User: The target is a methylated-DNA-protein-cysteine methyltransferase related protein from Gammaproteobacteria.

Target sequence: MFTVIGAIPRGKVASYGQVARLAGFPNYARKVGQLLKHLPPESTLPWYRVVNSQRRISFASDSDKFQEQKQRLEAEGVTFSGTNLIAKQCFWE

Starting nanobody, numbered sequentially: QVQLQESGGGLVQAGGSLRLSCAASGSISSTNPMGWYRQAPGKQREFVAISTSVKNYYAGSVKGRFTISRDNAKNTVYLQMNSLEPEDTAVYYCNVLVGFADYWGQGTQVTVSA

Modelled complex:
């Protein structure tokens, strides 16, 4: 996972589908999401830089994971419209 | 299982060049992304460059100075490092992604003297 996800720059995000394509598995976006949900707590993988193709965090907006992901992205300069829409210019590539 | 062996590290003066190599053994193809990370003492391992089947990507700090290339017939990735600076001093690790699992080499030391 680091080989691709570690390449996402600070302040940028990528979709699950883009990560899967770069990993060589273009139809495996759901698998990427499953793997990221089950990361060990000690992982340094920048999992929070991966979002859905509609430019939104995939966790429920009232969940702790949503708040953690949003806080980390905002700390990197990622801009949100309203609660959960990420500005298009923050997408990698 | 995949094994990776880095080579080409060493001591070089600032402004100099080095070429790193990483040979992979085992079942990989051109669709398995390969890349380079580095770790300086007291710092976290950081991304340097990646070669994918779509295109190559670089960390901002090395863009324009470093070039990643790949020889798929030899399952080998290279990192050409030009205009080296003391801040490039680190252990350089090769990696490959196979079936969503990362495989890492042992690392090769690069030391850039002022």
């Amino acid at each position: 996972m680091f080989t691709v996800i570690g390449a996402i720059p600070r302040g940028k995000v990528a979709s699950y589908g883009q990560v899967a394509r770069l990993a060589g598995f273009p139809n495996y976006a759901r698998k990427v999401g499953q793997l990221l949900k089950h990361l060990p707590p000690e992982s340094t993988l920048p999992w929070y830089r991966v979002v859905n193709s509609q430019r939104r965090i995939s966790f429920a907006s009232d969940s702790d994971k949503f708040q953690e992901q949003k806080q980390r992205l905002e700390a990197e300069g990622v801009t949100f419209s309203g609660t959960n829409l990420i500005a298009k210019q923050c997408f990698w590539e | 299982q995949v094994q990776l062996q880095e080579s080409g590290g060493g001591l070089v003066q600032a402004g100099g060049s080095l070429r790193l190599s990483c040979a992979a053994s085992g079942s990989i193809s051109s669709t398995n992304p390969m890349g380079w990370y580095r770790q300086a003492p007291g710092k976290q391992r950081e991304f340097v460059a990646i070669s994918t089947s779509v295109k190559n990507y670089y960390a901002g700090s090395v863009k324009g100075r470093f070039t990643i290339s790949r020889d798929n017939a030899k399952n080998t990735v290279y990192l050409q490092m030009n205009s080296l600076e003391p801040e490039d001093t680190a252990v350089y690790y090769c990696n490959v992604l196979v079936g969503f699992a990362d495989y890492w080499g042992q690392g090769t030391q690069v030391t850039v003297s002022a």

Model: Every structure and every effect on binding here is computed, not measured.

User: What happens with leucine in place of each of the nanobody's Ile50, Asn95 and Phe100?

Model: Predicted binding is sharply reduced, so the starting design remains the reference. In it, Ile50 of CDR2 rests on target Thr3 and Val4. In CDR3, Asn95 hydrogen-bonds to that threonine, and Phe100 lies against target Met1, Phe25, Tyr28, Lys31 and Leu35. Leucine offers neither a polar group nor a ring, but the variant has no reliable pose, and no single substitution can be blamed.

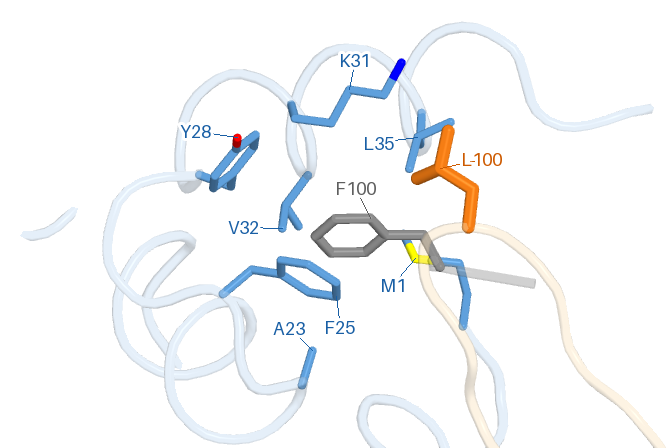
Leucine in place of Phe100, overlaid on the reference pose near target Met1, Phe25 and Tyr28, with the old side chain gray, the new one orange and target residues blue. In every panel, a dashed line is a polar contact in that particular model; the text follows the consensus of the predictions, so the two can differ.

User: And leucine in place of Pro33, in CDR1?

Model: This is computed to be strongly unfavorable. Proline sits against target Thr3, Val4 and Ala23, which leucine only grazes, and the nanobody's Thr52 and Val54 lose target Leu22. The longer side chain probably disturbs a close fit.

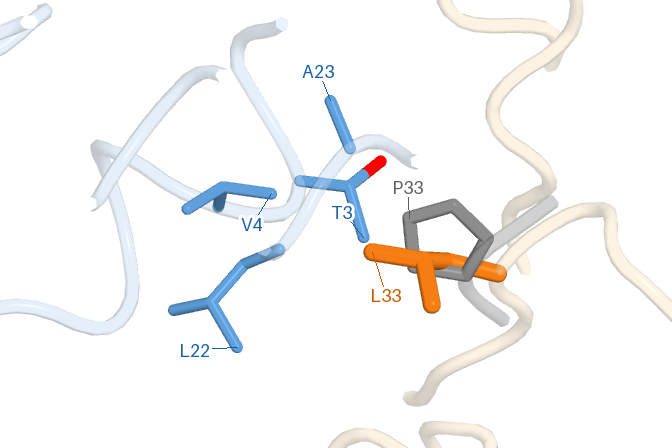
Leucine in place of Pro33, beside target Thr3, Val4, Leu22 and Ala23.

User: What about isoleucine in place of Thr31, also in CDR1?

Model: Predicted binding is essentially unchanged, and the substitution is not kept. Both side chains merely brush target Ala23 and Gly24, so the added hydrophobicity seems to go unused.

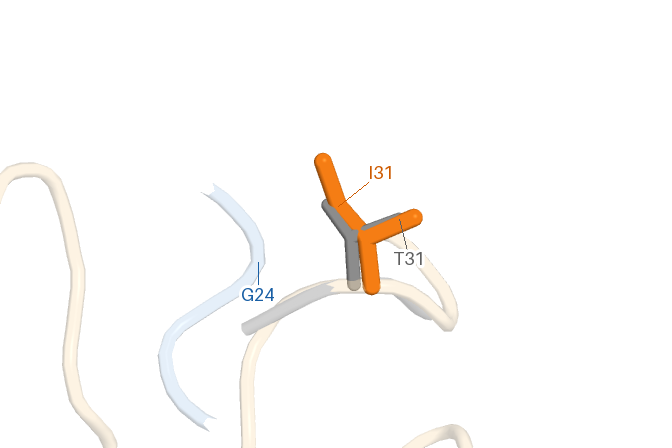
Isoleucine in place of Thr31, near target Gly24.

User: How does valine in place of Leu97 fare?

Model: Predicted binding is greatly reduced. This CDR3 leucine presses on target Thr3 and Ala23, whereas valine hardly reaches them. The nanobody's Pro33 also loses target Thr3 and Val4, and its framework Tyr37 shifts a hydrogen bond from the backbone of target Phe2 to Thr3. Leucine's extra length appears to help seat this region.

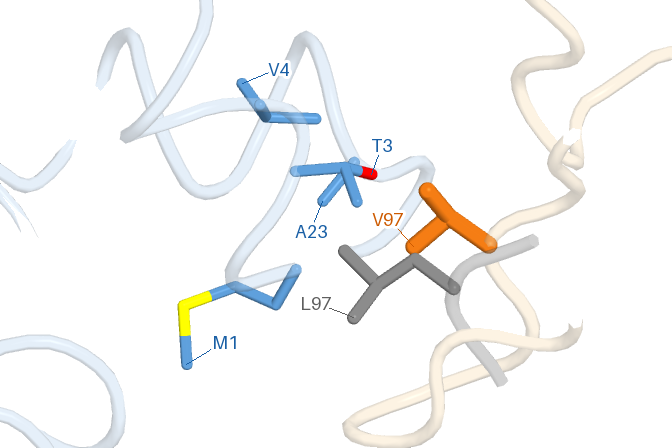
Valine in place of Leu97, with target Met1, Thr3, Val4 and Ala23.

User: Suppose we have phenylalanine in place of Pro33, methionine in place of Leu97 and asparagine in place of Asp102.

Model: The combination is computed to be highly unfavorable, with no dependable pose. In the reference, Asp102 of CDR3 hydrogen-bonds to the backbone of target Met1, Phe2 and Thr3, and to the threonine's side chain. Asparagine lacks the charge that suits backbone NH groups, and phenylalanine may crowd proline's site, though these effects cannot be separated.

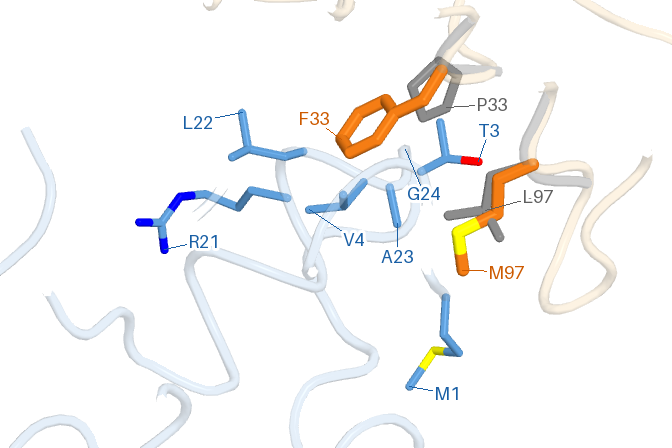
Phenylalanine in place of Pro33 and methionine in place of Leu97, overlaid on the reference pose near target Thr3, Val4 and Ala23.

User: Within CDR3, what about proline in place of Asn95, leucine in place of Val96 and tyrosine in place of Ala101?

Model: This round leaves predicted binding much reduced. Proline cannot reproduce asparagine's hydrogen bond to target Thr3, and neither Leu96 nor Tyr101 finds a stable contact. The nanobody's Phe100 also loses its backbone hydrogen bond to target Met1, suggesting that together they distort the loop.

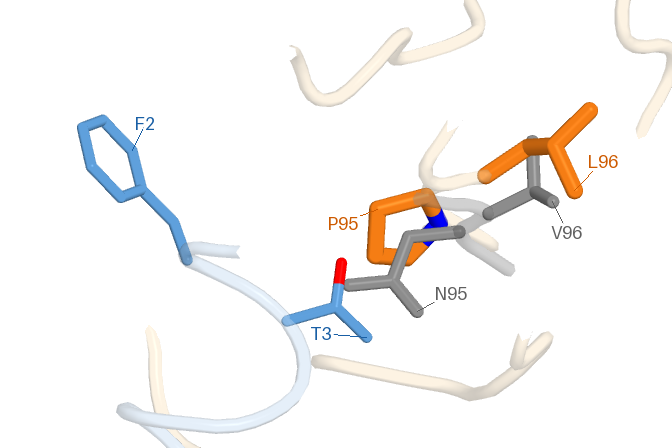
Proline in place of Asn95 and leucine in place of Val96, near target Phe2 and Thr3.

User: And leucine in place of Thr52, serine in place of Tyr57 and arginine in place of Gly99?

Model: Together they are computed to be unfavorable. In CDR2, Leu52 keeps target Leu22 and adds Trp92, while Arg99 in CDR3 reaches target Phe25. Serine, however, gives up nearly all of tyrosine's contact with target Leu22, Trp92 and Glu93, which may outweigh those gains.

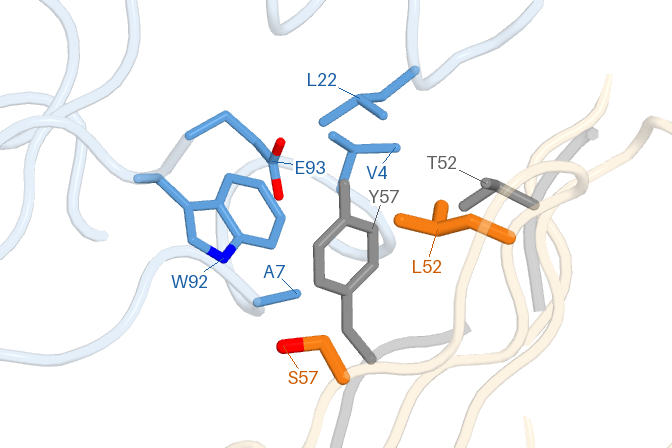
Serine in place of Tyr57 and leucine in place of Thr52, with target Leu22, Trp92 and Glu93.

User: What comes of asparagine in place of Val96, isoleucine in place of Phe100 and glutamate in place of Asp102?

Model: Predicted binding is severely reduced, and the pose is uncertain. Val96 only skims target Thr3 in the reference, so the other positions are likelier causes. Isoleucine removes a ring from beside target Phe25 and Tyr28, and glutamate may overshoot aspartate's hydrogen-bond partners.

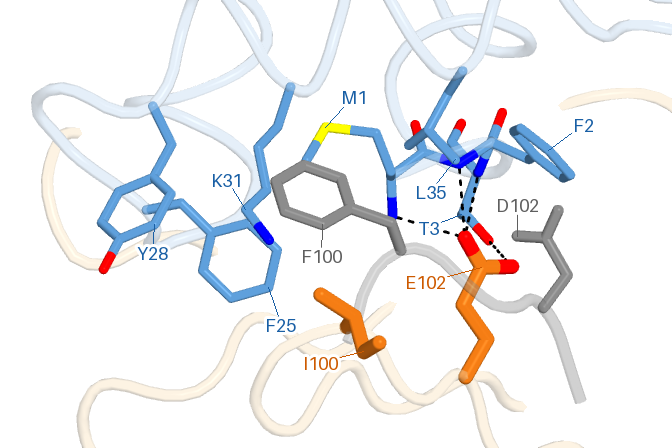
Glutamate in place of Asp102 and isoleucine in place of Phe100, with target Met1, Phe2, Thr3, Phe25 and Tyr28.

User: What does glycine in place of Tyr57 do alone?

Model: It is computed to be unfavorable. Glycine makes no lasting contact, and although the nanobody's Lys55 now meets target Leu22 and Trp92, it apparently cannot replace a broad ring on that hydrophobic patch.

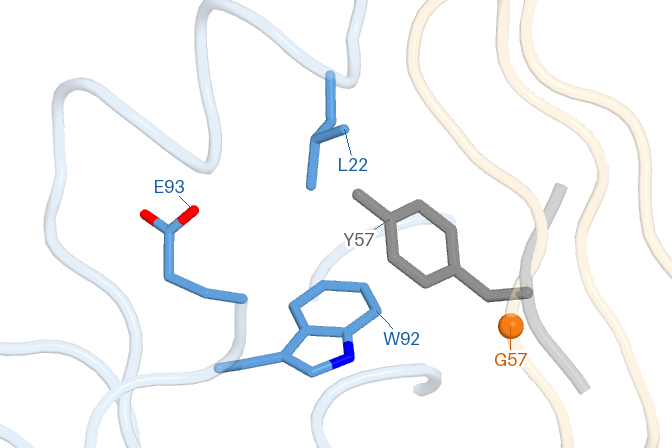
Glycine in place of Tyr57, near target Leu22, Trp92 and Glu93.

User: How about methionine in place of Pro33, leucine in place of Asn95 and serine in place of Leu97?

Model: The set is computed to be very unfavorable, and no convincing pose emerges. All three original residues touch target Thr3, so added bulk, a missing hydrogen bond and lost hydrophobic contact could each contribute.

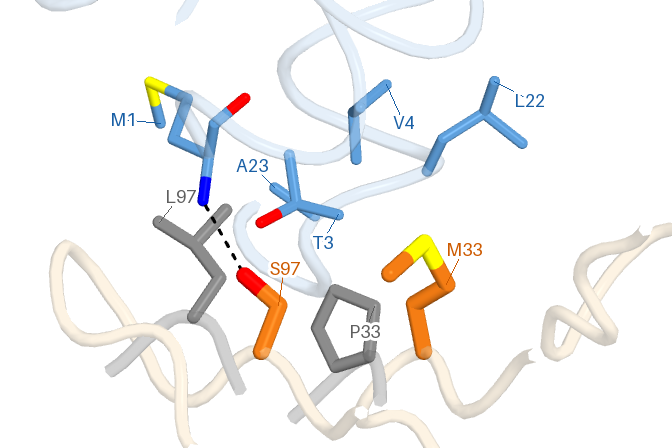
Methionine in place of Pro33 and serine in place of Leu97, near target Thr3, Val4 and Ala23.

User: And valine in place of Pro33?

Model: Predicted binding is reduced, though less than with leucine. Valine keeps target Thr3 and Val4 but misses Ala23, and the nanobody's Ile50 slips from target Val4 to Ala7. Compactness seems to help, with proline's ring fitting best.

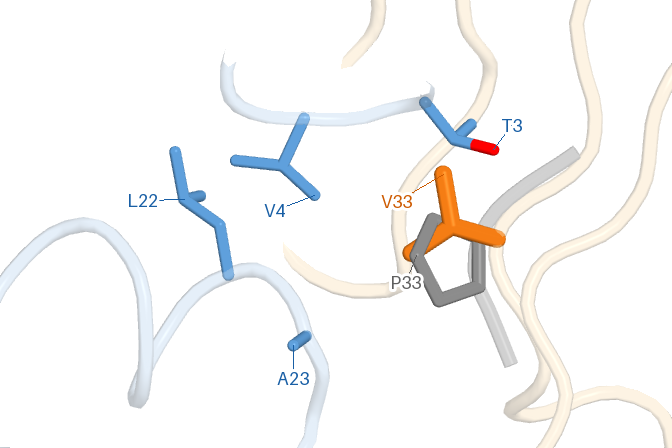
Valine in place of Pro33, beside target Thr3, Val4, Leu22 and Ala23.

User: What about phenylalanine in place of Met34, tyrosine in place of Asn95 and tryptophan in place of Phe100?

Model: Predicted binding is reduced by a wide margin, and the variant cannot be placed reliably. Met34 of CDR1 has little target contact to lose. Larger rings may crowd target Thr3 and the surface around Phe25 and Tyr28, but the cause is unresolved.

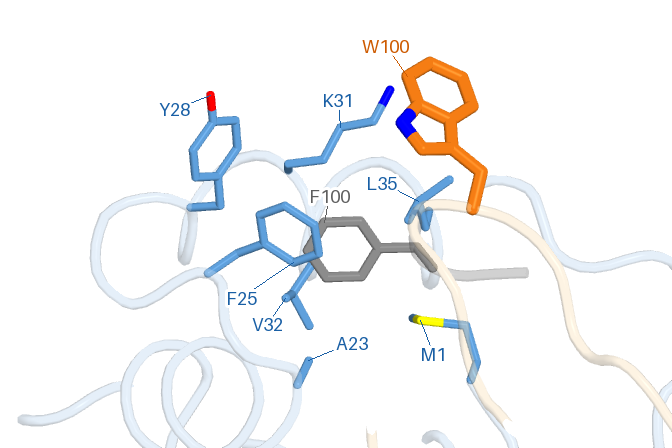
Tryptophan in place of Phe100, overlaid on the reference pose near target Met1, Phe25, Tyr28 and Leu35.

User: Consider threonine in place of Ile50, phenylalanine in place of Tyr57 and tyrosine in place of Asp102.

Model: These are computed to be strongly unfavorable, again without a trustworthy pose. Phe57 keeps a ring, but threonine offers target Thr3 and Val4 less hydrophobic surface, and tyrosine is unlikely to reproduce aspartate's hydrogen bonds. Their individual shares are unknown.

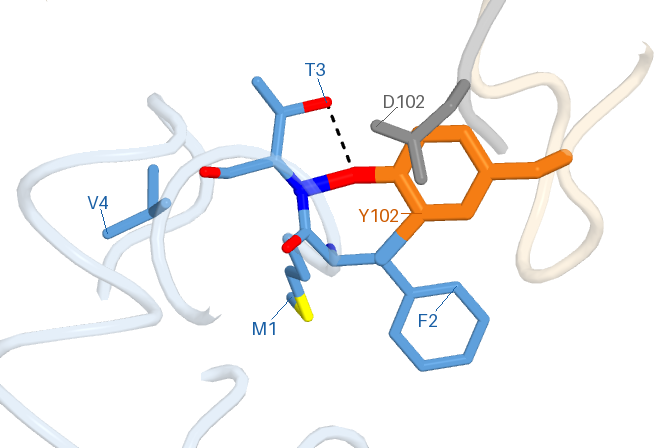
Tyrosine in place of Asp102, near target Met1, Phe2, Thr3 and Val4.

User: And asparagine in place of Gly35, valine in place of Tyr57 and serine in place of Gly99?

Model: Predicted binding is heavily reduced, with the pose undetermined. Valine removes the ring facing target Leu22 and Trp92, yet glycine there cost less. Gly35 of CDR1 has no regular target contact and Gly99 only a faint one, so contacts do not explain the size of the loss.

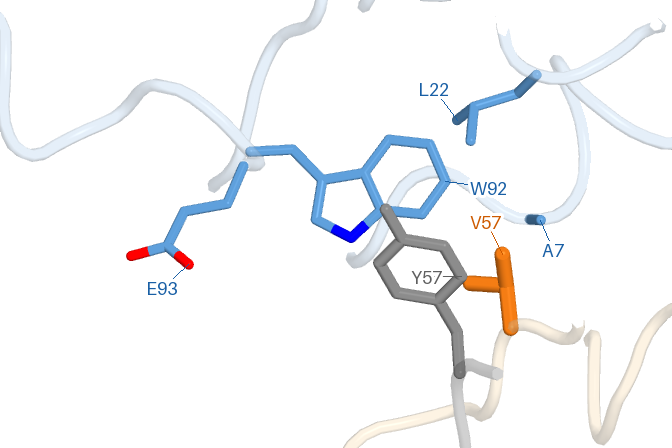
Valine in place of Tyr57, near target Ala7, Leu22, Trp92 and Glu93.

User: What happens with phenylalanine in place of Gly99?

Model: The substitution is computed to be favorable, and this variant becomes the reference. Glycine scarcely meets target Phe25, whereas phenylalanine lies against both Phe25 and Tyr28, and the nanobody's Leu97 gains target Val4. The ring probably covers aromatic surface that glycine leaves open.

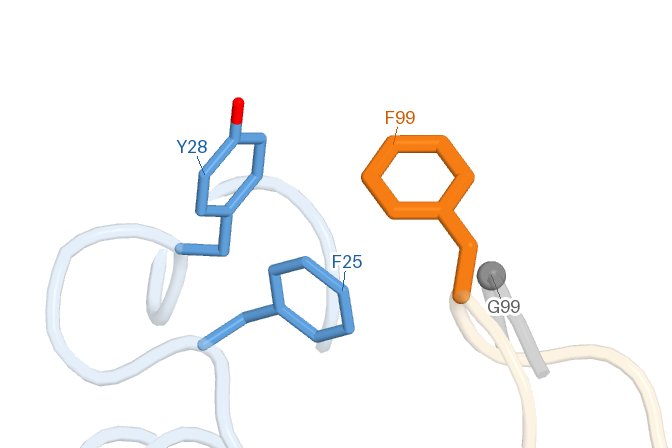
Phenylalanine in place of Gly99, with target Phe25 and Tyr28.

User: On that reference, what about isoleucine in place of both Thr31 and Val54, with arginine in place of Ala101?

Model: Predicted binding is improved, and all three are kept. Ile31 now rests on target Phe25, and Ile54 of CDR2 retains target Leu22 while reaching Arg21. Arg101, like alanine, has no consistent contact. Wider hydrophobic coverage is a plausible explanation, but no substitution can take the credit, and Ile31 alone made little difference earlier.

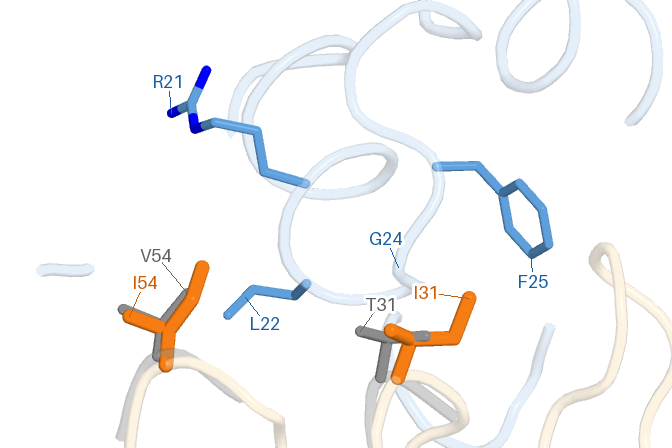
Isoleucine in place of both Val54 and Thr31, with target Arg21, Leu22, Gly24 and Phe25.

User: Which design is best overall?

Model: The one carrying Ile31, Ile54, Phe99 and Arg101. Its predicted binding is greatly improved over the start, and its interface is modelled with confidence.

Final sequence: QVQLQESGGGLVQAGGSLRLSCAASGSISSINPMGWYRQAPGKQREFVAISTSIKNYYAGSVKGRFTISRDNAKNTVYLQMNSLEPEDTAVYYCNVLVFFRDYWGQGTQVTVSA

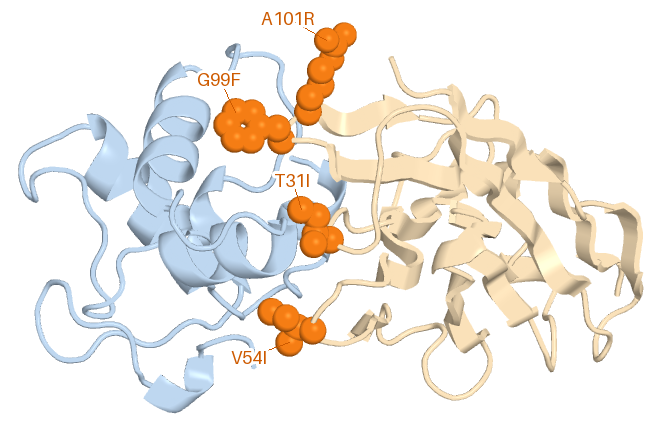
The whole final complex, with the target pale blue, the nanobody pale orange and side chains differing from the start as orange spheres.

User: What does this target want from a binder?

Model: The predictions favor a close fit around the target's first four residues. The nanobody supplies compact Pro33, hydrophobic Ile50 and Leu97, and hydrogen bonds from Tyr37, Asn95 and Asp102, with framework Trp104 against target Phe2. They also favor aromatic rings at nanobody positions 99 and 100, facing target Phe25 and Tyr28, and at 57, facing target Leu22 and Trp92. Isoleucines at 31 and 54 may usefully extend the edges.

They disfavor replacing Pro33, shortening Leu97 and removing the ring of Tyr57. Every variant altering Ile50, Asn95, Phe100 or Asp102 is also computed to be strongly unfavorable, so these look best preserved, although none is changed alone.